# Reading an Interface One Mutation at a Time: A Minibinder on an EVE Domain

## The target and its site

The target was an EVE domain-containing protein; EVE domains are small folds, some of which recognise modified bases in nucleic acids. The structures and the outcomes in these notes were all computed; none was measured in a laboratory.

Target sequence: MNYWLMKSEPDEFGIEDLKQRPDQIEPWDGVRNYQARNMMRDQMKVGDLAFFYHSNTKPPGIVGIVEIVREGYPDPTQFDPDDKHYDPKSDPEKPRWYLVDVKFKAILPRKVTLHELKRQPQLEGMKLLARGNRLSVMPVEPDHWAHIIALAEQDPAG

The binder was a minibinder, a 66-residue chain folded into helices.

Starting binder sequence: MDEEVEELLEKIKGYDPEIAKKLERIYRAIYEQKAKQGKTFTLEEFKEFIRKNFSHPWLLEFLKRQ

Predicted starting complex, target first:
């Protein structure tokens, strides 16, 4: 089992929106970064867990957990001319963009904010915290996963 | 548009009109792309495209009956 972190803007699609979906499952569509696409296409497996991270909000942070329930497959938004993620150069026989399906697993007892995460020496080396990291999908080390779960069960330090 | 594809899309529209509209846009875009290459885009190829690119359980189950 591998652990991941996946970013979404809550004004577009947040953890509560996922909780309310039919069967609580949603395709993680619209990703157009090749590194993130490769993780979803090649590395994520059914049963993997991911933190649901709320980006571009105040405060940004980890709010929930999702499970990968369908391994990488072509993202249909690349073929829809009305979608903002449309890619007219993508070939249906050799699609450029891939995604996974995620299922709602949990809302954390509280948001673990980016500010709090940055103060954790136990999270040294976490990709989310790396200067200049712009990935919206990234791996999380098991030690970092466990530490963040434990943080979510504690009151924040002020 | 091929009569068989129109019939398929009309049936899908009965379940979810928004998905039917999306699929029609996609079908037309792919059809034009293939036509520029001198290729066709058959009903069976369109069904297979849907199976590969969509995850909705009702849609996949519906396609099994078609």
């Amino acid at each position: 089992m591998n652990y991941w972190l996946m970013k979404s803007e809550p004004d577009e699609f947040g953890i509560e929106d996922l909780k309310q979906r039919p069967d609580q499952i949603e395709p993680w569509d619209g990703v157009r970064n090749y590194q993130a696409r490769n993780m979803m296409r090649d590395q994520m497996k059914v049963g993997d867990l991911a933190f649901f991270y709320h980006s571009n909000t105040k405060p940004p942070g980890i709010v929930g957990i999702v499970e990968i329930v369908r391994e990488g497959y072509p993202d249909p938004t690349q073929f829809d001319p009305d979608d903002k993620h449309y890619d007219p150069k993508s070939d249906p026989e050799k699609p450029r963009w891939y995604l996974v399906d995620v299922k709602f697993k949990a809302i954390l007892p509280r948001k673990v904010t980016l500010h709090e995460l940055k103060r954790q020496p136990q999270l040294e080396g976490m990709k989310l915290l790396a200067r200049g990291n712009r990935l919206s999908v990234m791996p999380v080390e098991p030690d970092h996963w466990a530490h963040i779960i434990a943080l979510a069960e504690q009151d924040p330090a002020g | 548009m091929d009569e068989e594809v129109e019939e398929l899309l009309e049936k899908i529209k009965g379940y979810d009109p928004e998905i039917a509209k999306k699929l029609e846009r996609i079908y037309r875009a792919i059809y034009e792309q293939k036509a520029k290459q001198g290729k066709t885009f058959t009903l069976e190829e369109f069904k297979e495209f849907i199976r590969k690119n969509f995850s909705h359980p009702w849609l996949l189950e519906f396609l099994k009956r078609q």

The target's site had three characters. Acidic residues, D80, D82, D83, D91 and E93, lined much of it. Greasy and ring-bearing residues, P74, P76, F79, P81 and P92, formed its firmer surface. At another edge sat R70, a positive residue, with Y73 and D101 nearby.

The starting binder met this site mainly with helix 2 and helix 3. On helix 2, R25 formed salt bridges with D80 and D82, K34 paired with E93, and I26, A29 and I30 rested against F79, P81 and P92. On helix 3, F49 lay against F79 and P92, and N53 against P74. In the loop that followed, the backbone of F54 hydrogen-bonded to R70 while its ring met P76, and S55 hydrogen-bonded to D101.

Each variant below was compared with the baseline, the best design up to that point. Before reading each outcome, try to predict it from the chemistry.

## R25E + Q33T

Both mutations fell on binder helix 2. R25 held the salt bridges to the target's D80 and D82, while Q33 only grazed P88, S90, D91 and P92.

Upon R25E + Q33T, the complex with the target was predicted to form far less readily, so the baseline stayed as it was. The model gave no trustworthy placement, and new contacts could not be read. A likely reason is charge: E25 would set a negative side chain before two aspartates.

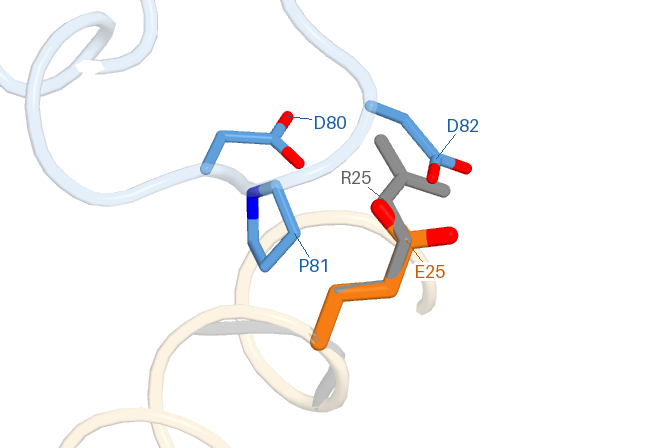
R25E on the binder, with the old side chain gray, the new one orange and the target's D80, P81 and D82 blue; the variant is laid onto the earlier design's pose. In every panel, a dashed line is a polar contact in that particular model; the description keeps to bonds found in a majority of the models.

## A29L + S55H

A29, on helix 2, touched the target's P81. S55, in the loop after helix 3, lay against R70 and hydrogen-bonded to D101.

For A29L + S55H, binding to the target was predicted to be much lower, and the baseline was kept. Again the model could not place the binder with confidence. Both new side chains were much bulkier than the old ones, so crowding is a possible cause, but the pair does not show which mutation mattered.

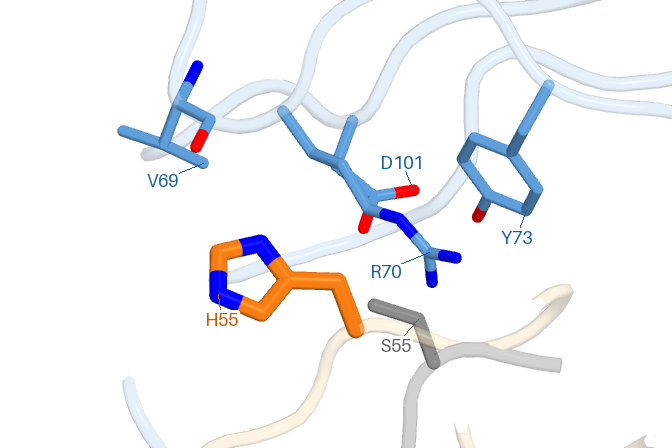
S55H on the binder, shown with the target's V69, R70, Y73 and D101.

## D16S + Q33L

D16 sat in the loop before helix 2 and had no steady contact with the target. Q33 still made only its slight contacts with P88, S90, D91 and P92.

Were the binder to take on D16S + Q33L, the predicted result would be no real change in binding, and the baseline was not replaced. S16 also stayed clear of the target, and L33 lightly touched S90 and P92. One marginal contact had been exchanged for another, which fits the flat outcome.

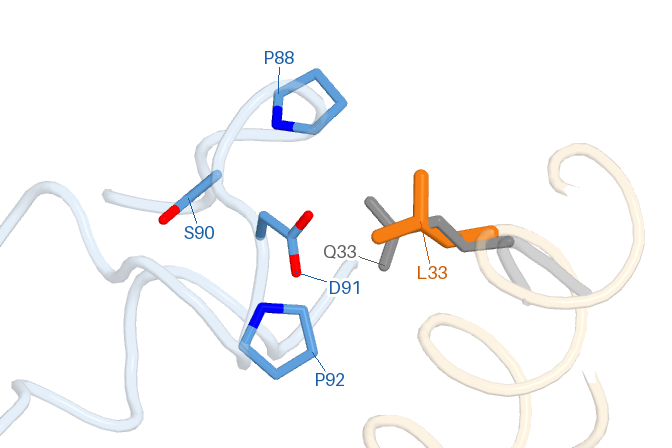
Q33L on the binder, shown with the target's P88, S90, D91 and P92.

## K22R

This mutation came alone. K22, near the start of helix 2, made only slight contact with the target's D80.

Applied to the baseline, K22R was predicted to favor binding, and the variant became the new baseline. R22 lay against D80 and formed salt bridges with both D80 and D83. S55 also gained a contact with Y73. Arginine's broad, positively charged group probably suited this pair of acids better than lysine's smaller one.

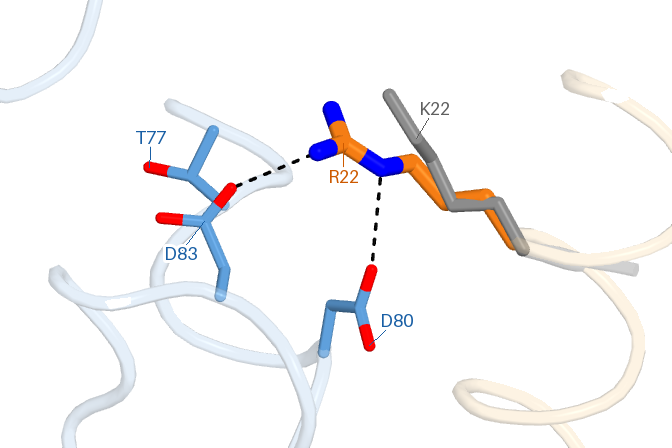
K22R on the binder, shown with the target's T77, D80 and D83.

## A29V + Q33G

A29 rested on the target's P81, and Q33 lightly touched S90, D91 and P92.

The predicted interaction between the target and the A29V + Q33G variant suffered, plainly though not drastically, and the baseline with R22 was retained. V29 kept the contact with P81, and R25 gained one there too, but G33 had no steady contact with the target. Glycine has no side chain to offer and tends to loosen helices, which may explain the loss, although A29V was not tested apart from it.

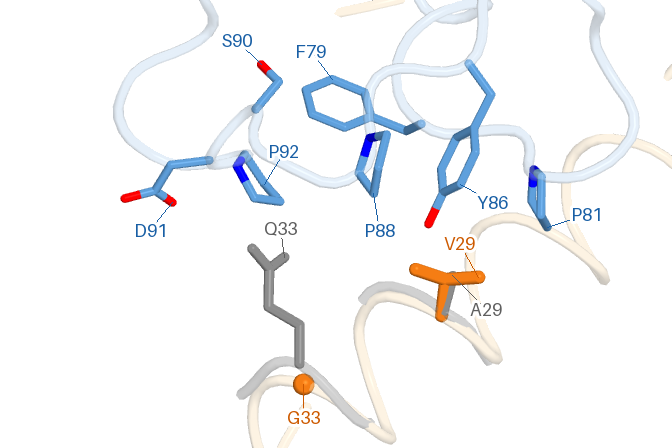
A29V and Q33G on the binder, shown with the target's F79, P81, Y86, P88, S90, D91 and P92.

## Q33V + N53V

Q33 made its usual slight contacts with S90, D91 and P92. N53, on helix 3, touched the target's P74.

Upon Q33V + N53V, the complex was predicted to form far less readily, and the baseline was unchanged. V53 touched P74 and also P76, a gain on paper. Against that, V33 had no steady contact, and S55 lost its contact with Y73. These small shifts do not account for so large a drop.

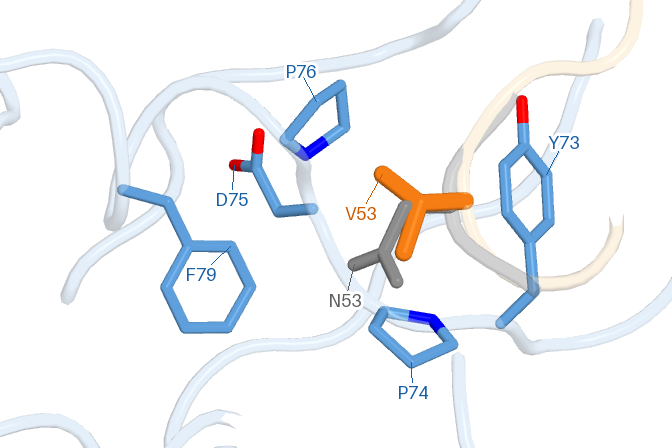
N53V on the binder, shown with the target's Y73, P74, D75, P76 and F79.

## R22H + K52L

R22 held the salt bridges to the target's D80 and D83. K52, on helix 3, lightly touched R70, Y73 and P74.

For R22H + K52L, predicted binding to the target was much lower, so R22 and K52 remained in the baseline. No reliable placement emerged. Histidine is mostly uncharged at neutral pH, so H22 would probably be a weaker partner for the two aspartates, though K52L may have contributed.

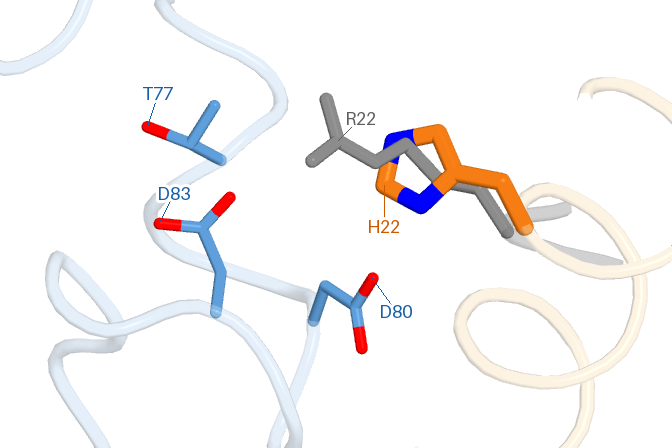
R22H on the binder, shown with the target's T77, D80 and D83.

## R25H + N53K

R25 lay against the target's D80 and D82 and formed salt bridges with both. N53 touched P74.

Were the binder to take on R25H + N53K, the result would be a large predicted loss of binding; the baseline held. The model had no confident arrangement to show. As at position 22, histidine would probably give up much of the positive charge facing the acids. The part played by K53 remains unknown.

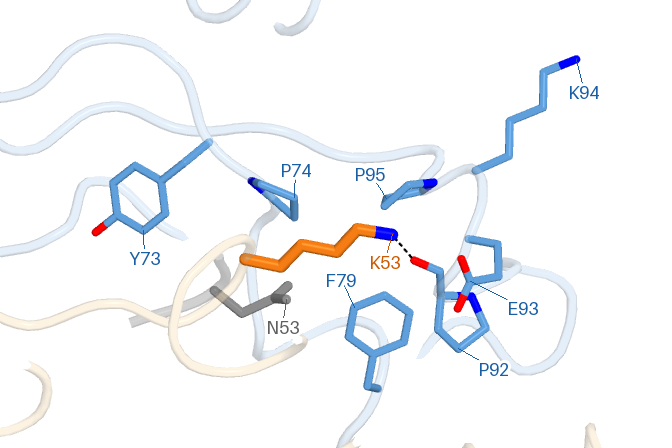
N53K on the binder, shown with the target's Y73, P74, F79, P92, E93, K94 and P95.

## I26A + F54H

I26, on helix 2, sat against the target's F79 and D80. F54 hydrogen-bonded to R70 through its backbone and covered P76 with its ring.

Applied to the baseline, I26A + F54H was predicted to disfavor binding strongly, and it was not carried forward. A26 kept F79 but lost D80, while H54 had no steady contact at all. Two contacts appeared elsewhere: Q33 hydrogen-bonded to the backbone of P88, and N53 met F79. The likely reason for the drop is lost greasy surface, since both new side chains were smaller or more polar.

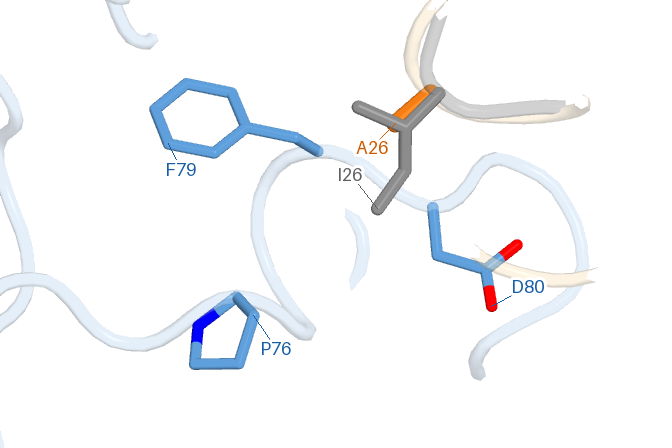
I26A on the binder, shown with the target's P76, F79 and D80.

## N53Q + L60M

N53 touched the target's P74. L60, on helix 4, made slight contact with R70.

The predicted interaction between the target and the N53Q + L60M variant suffered badly, and the baseline stood. Yet Q53 reached more of the target than N53 had, meeting P74, P76 and F79. M60 lost its slight contact, F49 lost P92, and S55 lost Y73. The contacts leave the size of the drop unexplained, a reminder that counting neighbors is not the same as judging an interface.

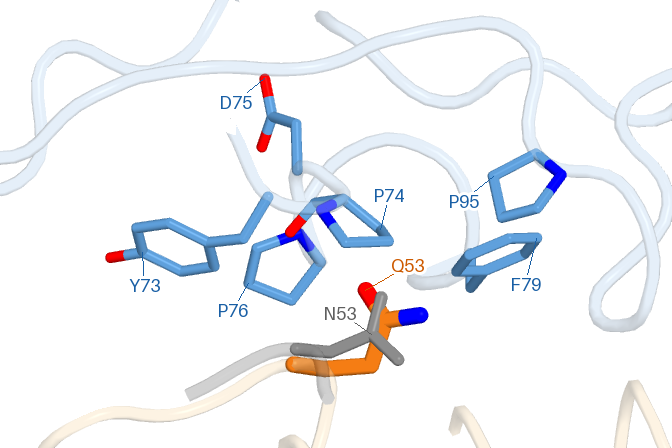
N53Q on the binder, shown with the target's Y73, P74, D75, P76, F79 and P95.

## R22K + R25V

R22 bridged the target's D80 and D83, and R25 bridged D80 and D82. One mutation restored the original lysine; the other removed a charge.

Upon R22K + R25V, the complex was predicted to form far less readily, and both arginines stayed in the baseline. The binder could not be placed with confidence. Since the starting design had carried K22 and still been placed, V25, which cannot pair with the acids, is the likelier cause, though it was not isolated.

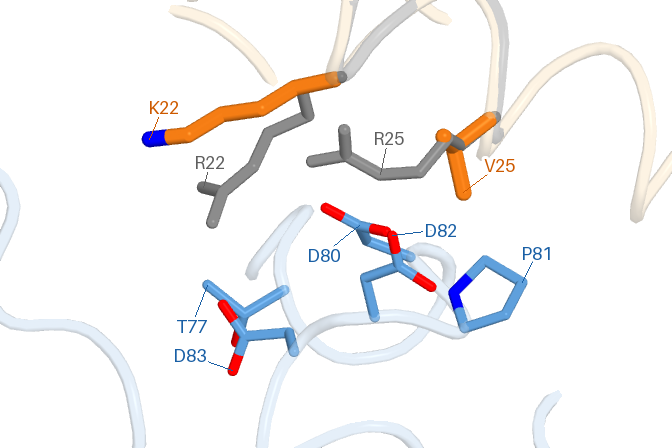
R22K and R25V on the binder, shown with the target's T77, D80, P81, D82 and D83; the variant is laid onto the earlier design's pose.

## I26L + F54L

I26 sat against the target's F79 and D80. F54 held R70 through its backbone and P76 through its ring.

For I26L + F54L, binding to the target was predicted to be much lower, so the baseline kept I26 and F54. No dependable pose was available to show new contacts. Both replacements were still greasy, so polarity cannot explain the result, and the cause stays open.

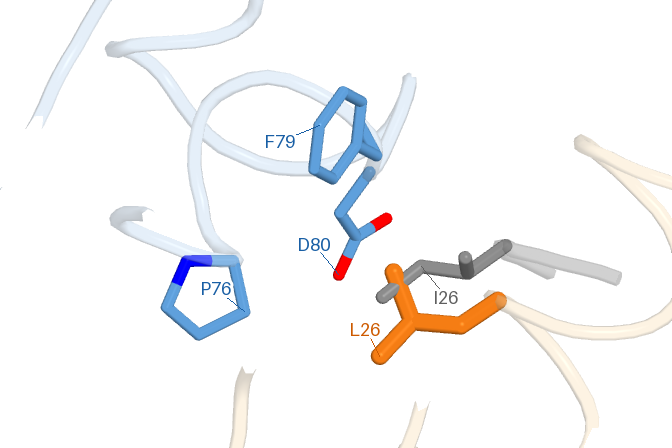
I26L on the binder, shown with the target's P76, F79 and D80.

## A29N + N53Y

A29 touched the target's P81, and N53 touched P74.

Were the binder to take on A29N + N53Y, the result would be a predicted improvement in binding, and this variant became the new baseline. The side chain of N29 hydrogen-bonded to the backbone of F79 and to Y86, and also touched P81 and Y86. Y53 met P74, D75, P76, F79 and P95, and its side chain hydrogen-bonded to the backbone of P92. I26 gained P76. Tyrosine's large aromatic ring probably suited this proline-rich surface, but the two mutations were not separated.

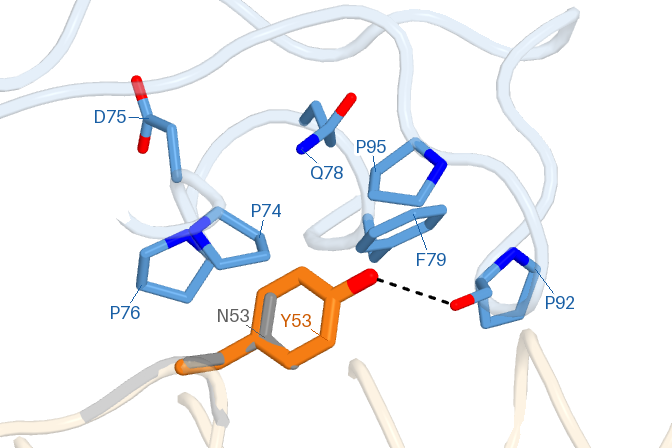
N53Y on the binder, shown with the target's P74, D75, P76, Q78, F79, P92 and P95.

## R22N + I26E

R22 bridged the target's D80 and D83. I26 now touched P76, F79 and D80.

Applied to the baseline, R22N + I26E was predicted to disfavor binding strongly, and the baseline was left alone. The model offered no trustworthy pose. Charge is the likely reason: one mutation removed a positive group from an acidic region, and the other added a negative one.

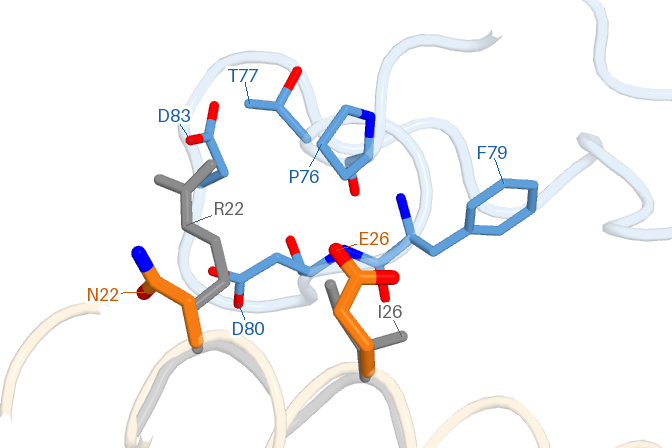
I26E and R22N on the binder, shown with the target's P76, T77, F79, D80 and D83; the variant is laid onto the earlier design's pose.

## I30Y + S55R

I30, on helix 2, rested on the target's P92. S55 lay against R70 and Y73 and hydrogen-bonded to Y73 and D101.

The predicted interaction between the target and the I30Y + S55R variant suffered badly, and the baseline was kept. Y30 looked well engaged, touching F79 and P92 and hydrogen-bonding to the backbone of S90. R55 made a backbone hydrogen bond to R70 but lost those to Y73 and D101. Elsewhere R25 gained P81, while I26 lost P76, N29 its bond to the backbone of F79, and Y53 its contact with D75. Repulsion between R55 and the target's R70 is a plausible cause.

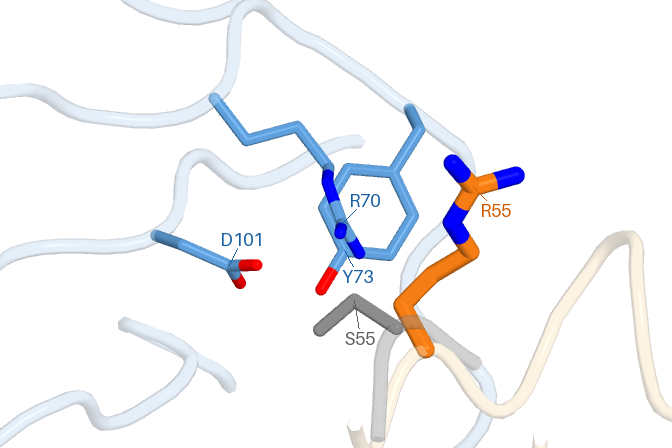
S55R on the binder, shown with the target's R70, Y73 and D101.

## Q33I + K52E

Q33 lightly touched the target's S90 and P92. K52 made slight contact with R70, Y73 and P74.

Upon Q33I + K52E, the complex was predicted to form more readily, and the variant became the new baseline. I33 now rested on F79 and P92. E52 touched P74, and its backbone hydrogen-bonded to R70. I30 gained F79, Q37 a hydrogen bond to D91, and S55 one to R70. There were costs: N29 lost its bond to Y86, Y53 its bond to the backbone of P92, and S55 its packing against R70. Replacing a positive charge near R70 with a negative one probably helped, but the share owed to I33 is unknown.

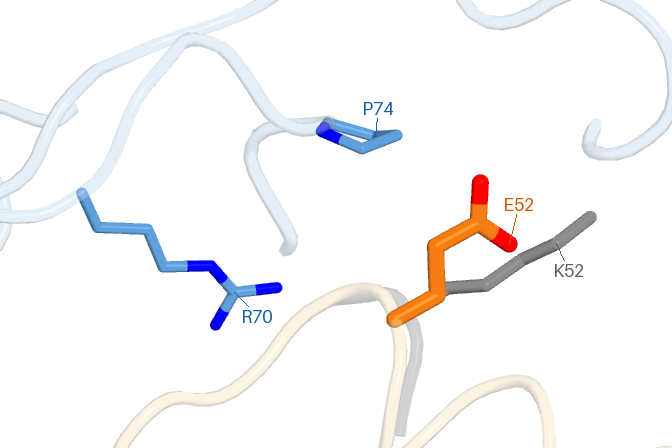
K52E on the binder, shown with the target's R70 and P74.

## F49V + F54M

F49, on helix 3, lay against the target's F79. F54 held R70 through its backbone and touched P76.

For F49V + F54M, binding to the target was predicted to be lower, a plain loss but not a collapse, and the baseline kept both phenylalanines. M54 preserved both of F54's contacts, whereas V49 had none that was steady. N29 exchanged its bond to the backbone of F79 for one to Y86 and touched F79; the backbone of R51 bonded to R70; Y53 lost D75, and S55 lost its bond to R70. The smaller V49 probably left F79 less well covered.

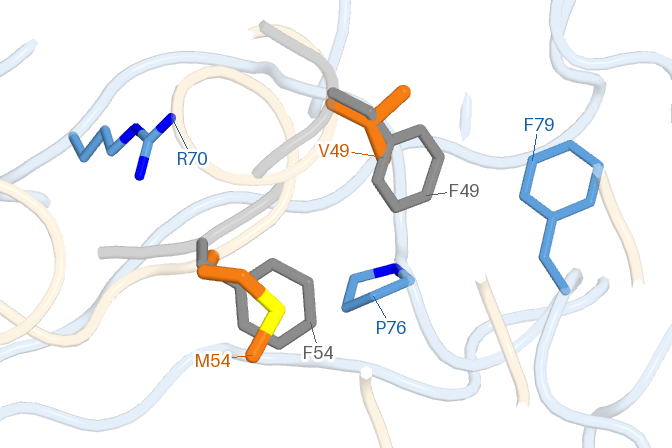
F54M and F49V on the binder, shown with the target's R70, P76 and F79.

## I30E + Y53V

I30 lay against the target's F79 and P92. Y53 covered P74, D75, P76 and F79.

Were the binder to take on I30E + Y53V, the result would be a large predicted loss of binding, and the baseline was not replaced. No confident pose remained from which to read contacts. E30 would place a charge against a greasy patch, a likely penalty, while V53 would give up the aromatic ring; their shares cannot be separated.

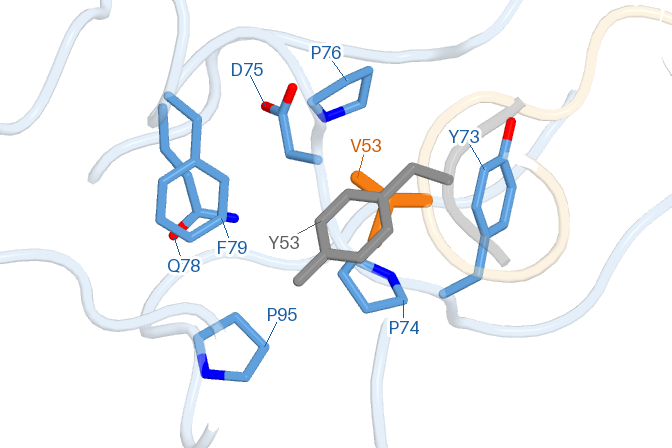
Y53V on the binder, shown with the target's Y73, P74, D75, P76, Q78, F79 and P95; the variant is laid onto the earlier design's pose.

## The final design

The overall best was the baseline set by Q33I + K52E, which also carried K22R, A29N and N53Y. It was predicted to bind far better than the starting design.

Final binder sequence: MDEEVEELLEKIKGYDPEIAKRLERIYRNIYEIKAKQGKTFTLEEFKEFIREYFSHPWLLEFLKRQ

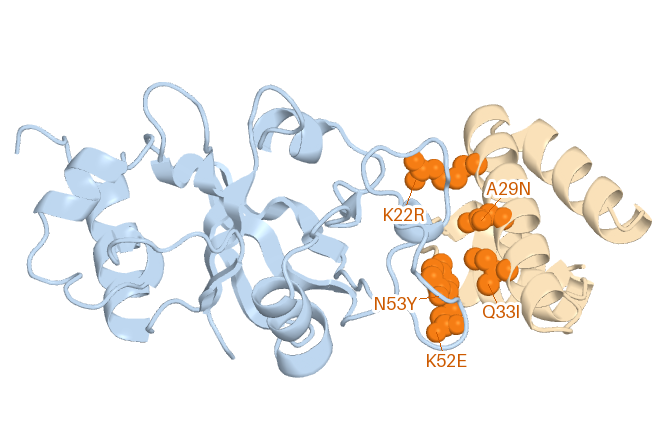
The whole final complex, with the target pale blue, the binder pale orange and the side chains that differ from the start as orange spheres.

## What this target wants from a binder

The predictions favor positive charge opposite the target's acidic residues. Arginine at binder position 22, facing D80 and D83, is the clearest lesson, because K22R was tested alone. At position 25, facing D80 and D82, every replacement of arginine came with a large predicted loss, though always beside a second mutation. K34, paired with E93, was never varied.

They also favor greasy side chains over F79 and its neighboring prolines. I26, I30 and F49 served there, and no replacement at those positions was predicted to help. Position 33 favored isoleucine in the final setting, whereas leucine had been neutral earlier and glycine and valine had appeared in losing pairs. Position 53 favored tyrosine; valine, lysine and glutamine all appeared in variants predicted to do far worse. Position 29 accepted asparagine, which could hydrogen-bond, but its benefit was never separated from that of Y53.

Near R70, the predictions favor a small polar serine at 55, phenylalanine at 54 and, with less certainty, glutamate at 52. What they advise against is negative charge facing the aspartates, added positive charge beside R70, and charge set against the greasy patch. They also counsel caution: several variants kept or gained contacts and were still predicted to bind worse, so a new contact is a reason to test a mutation, not proof that it helps.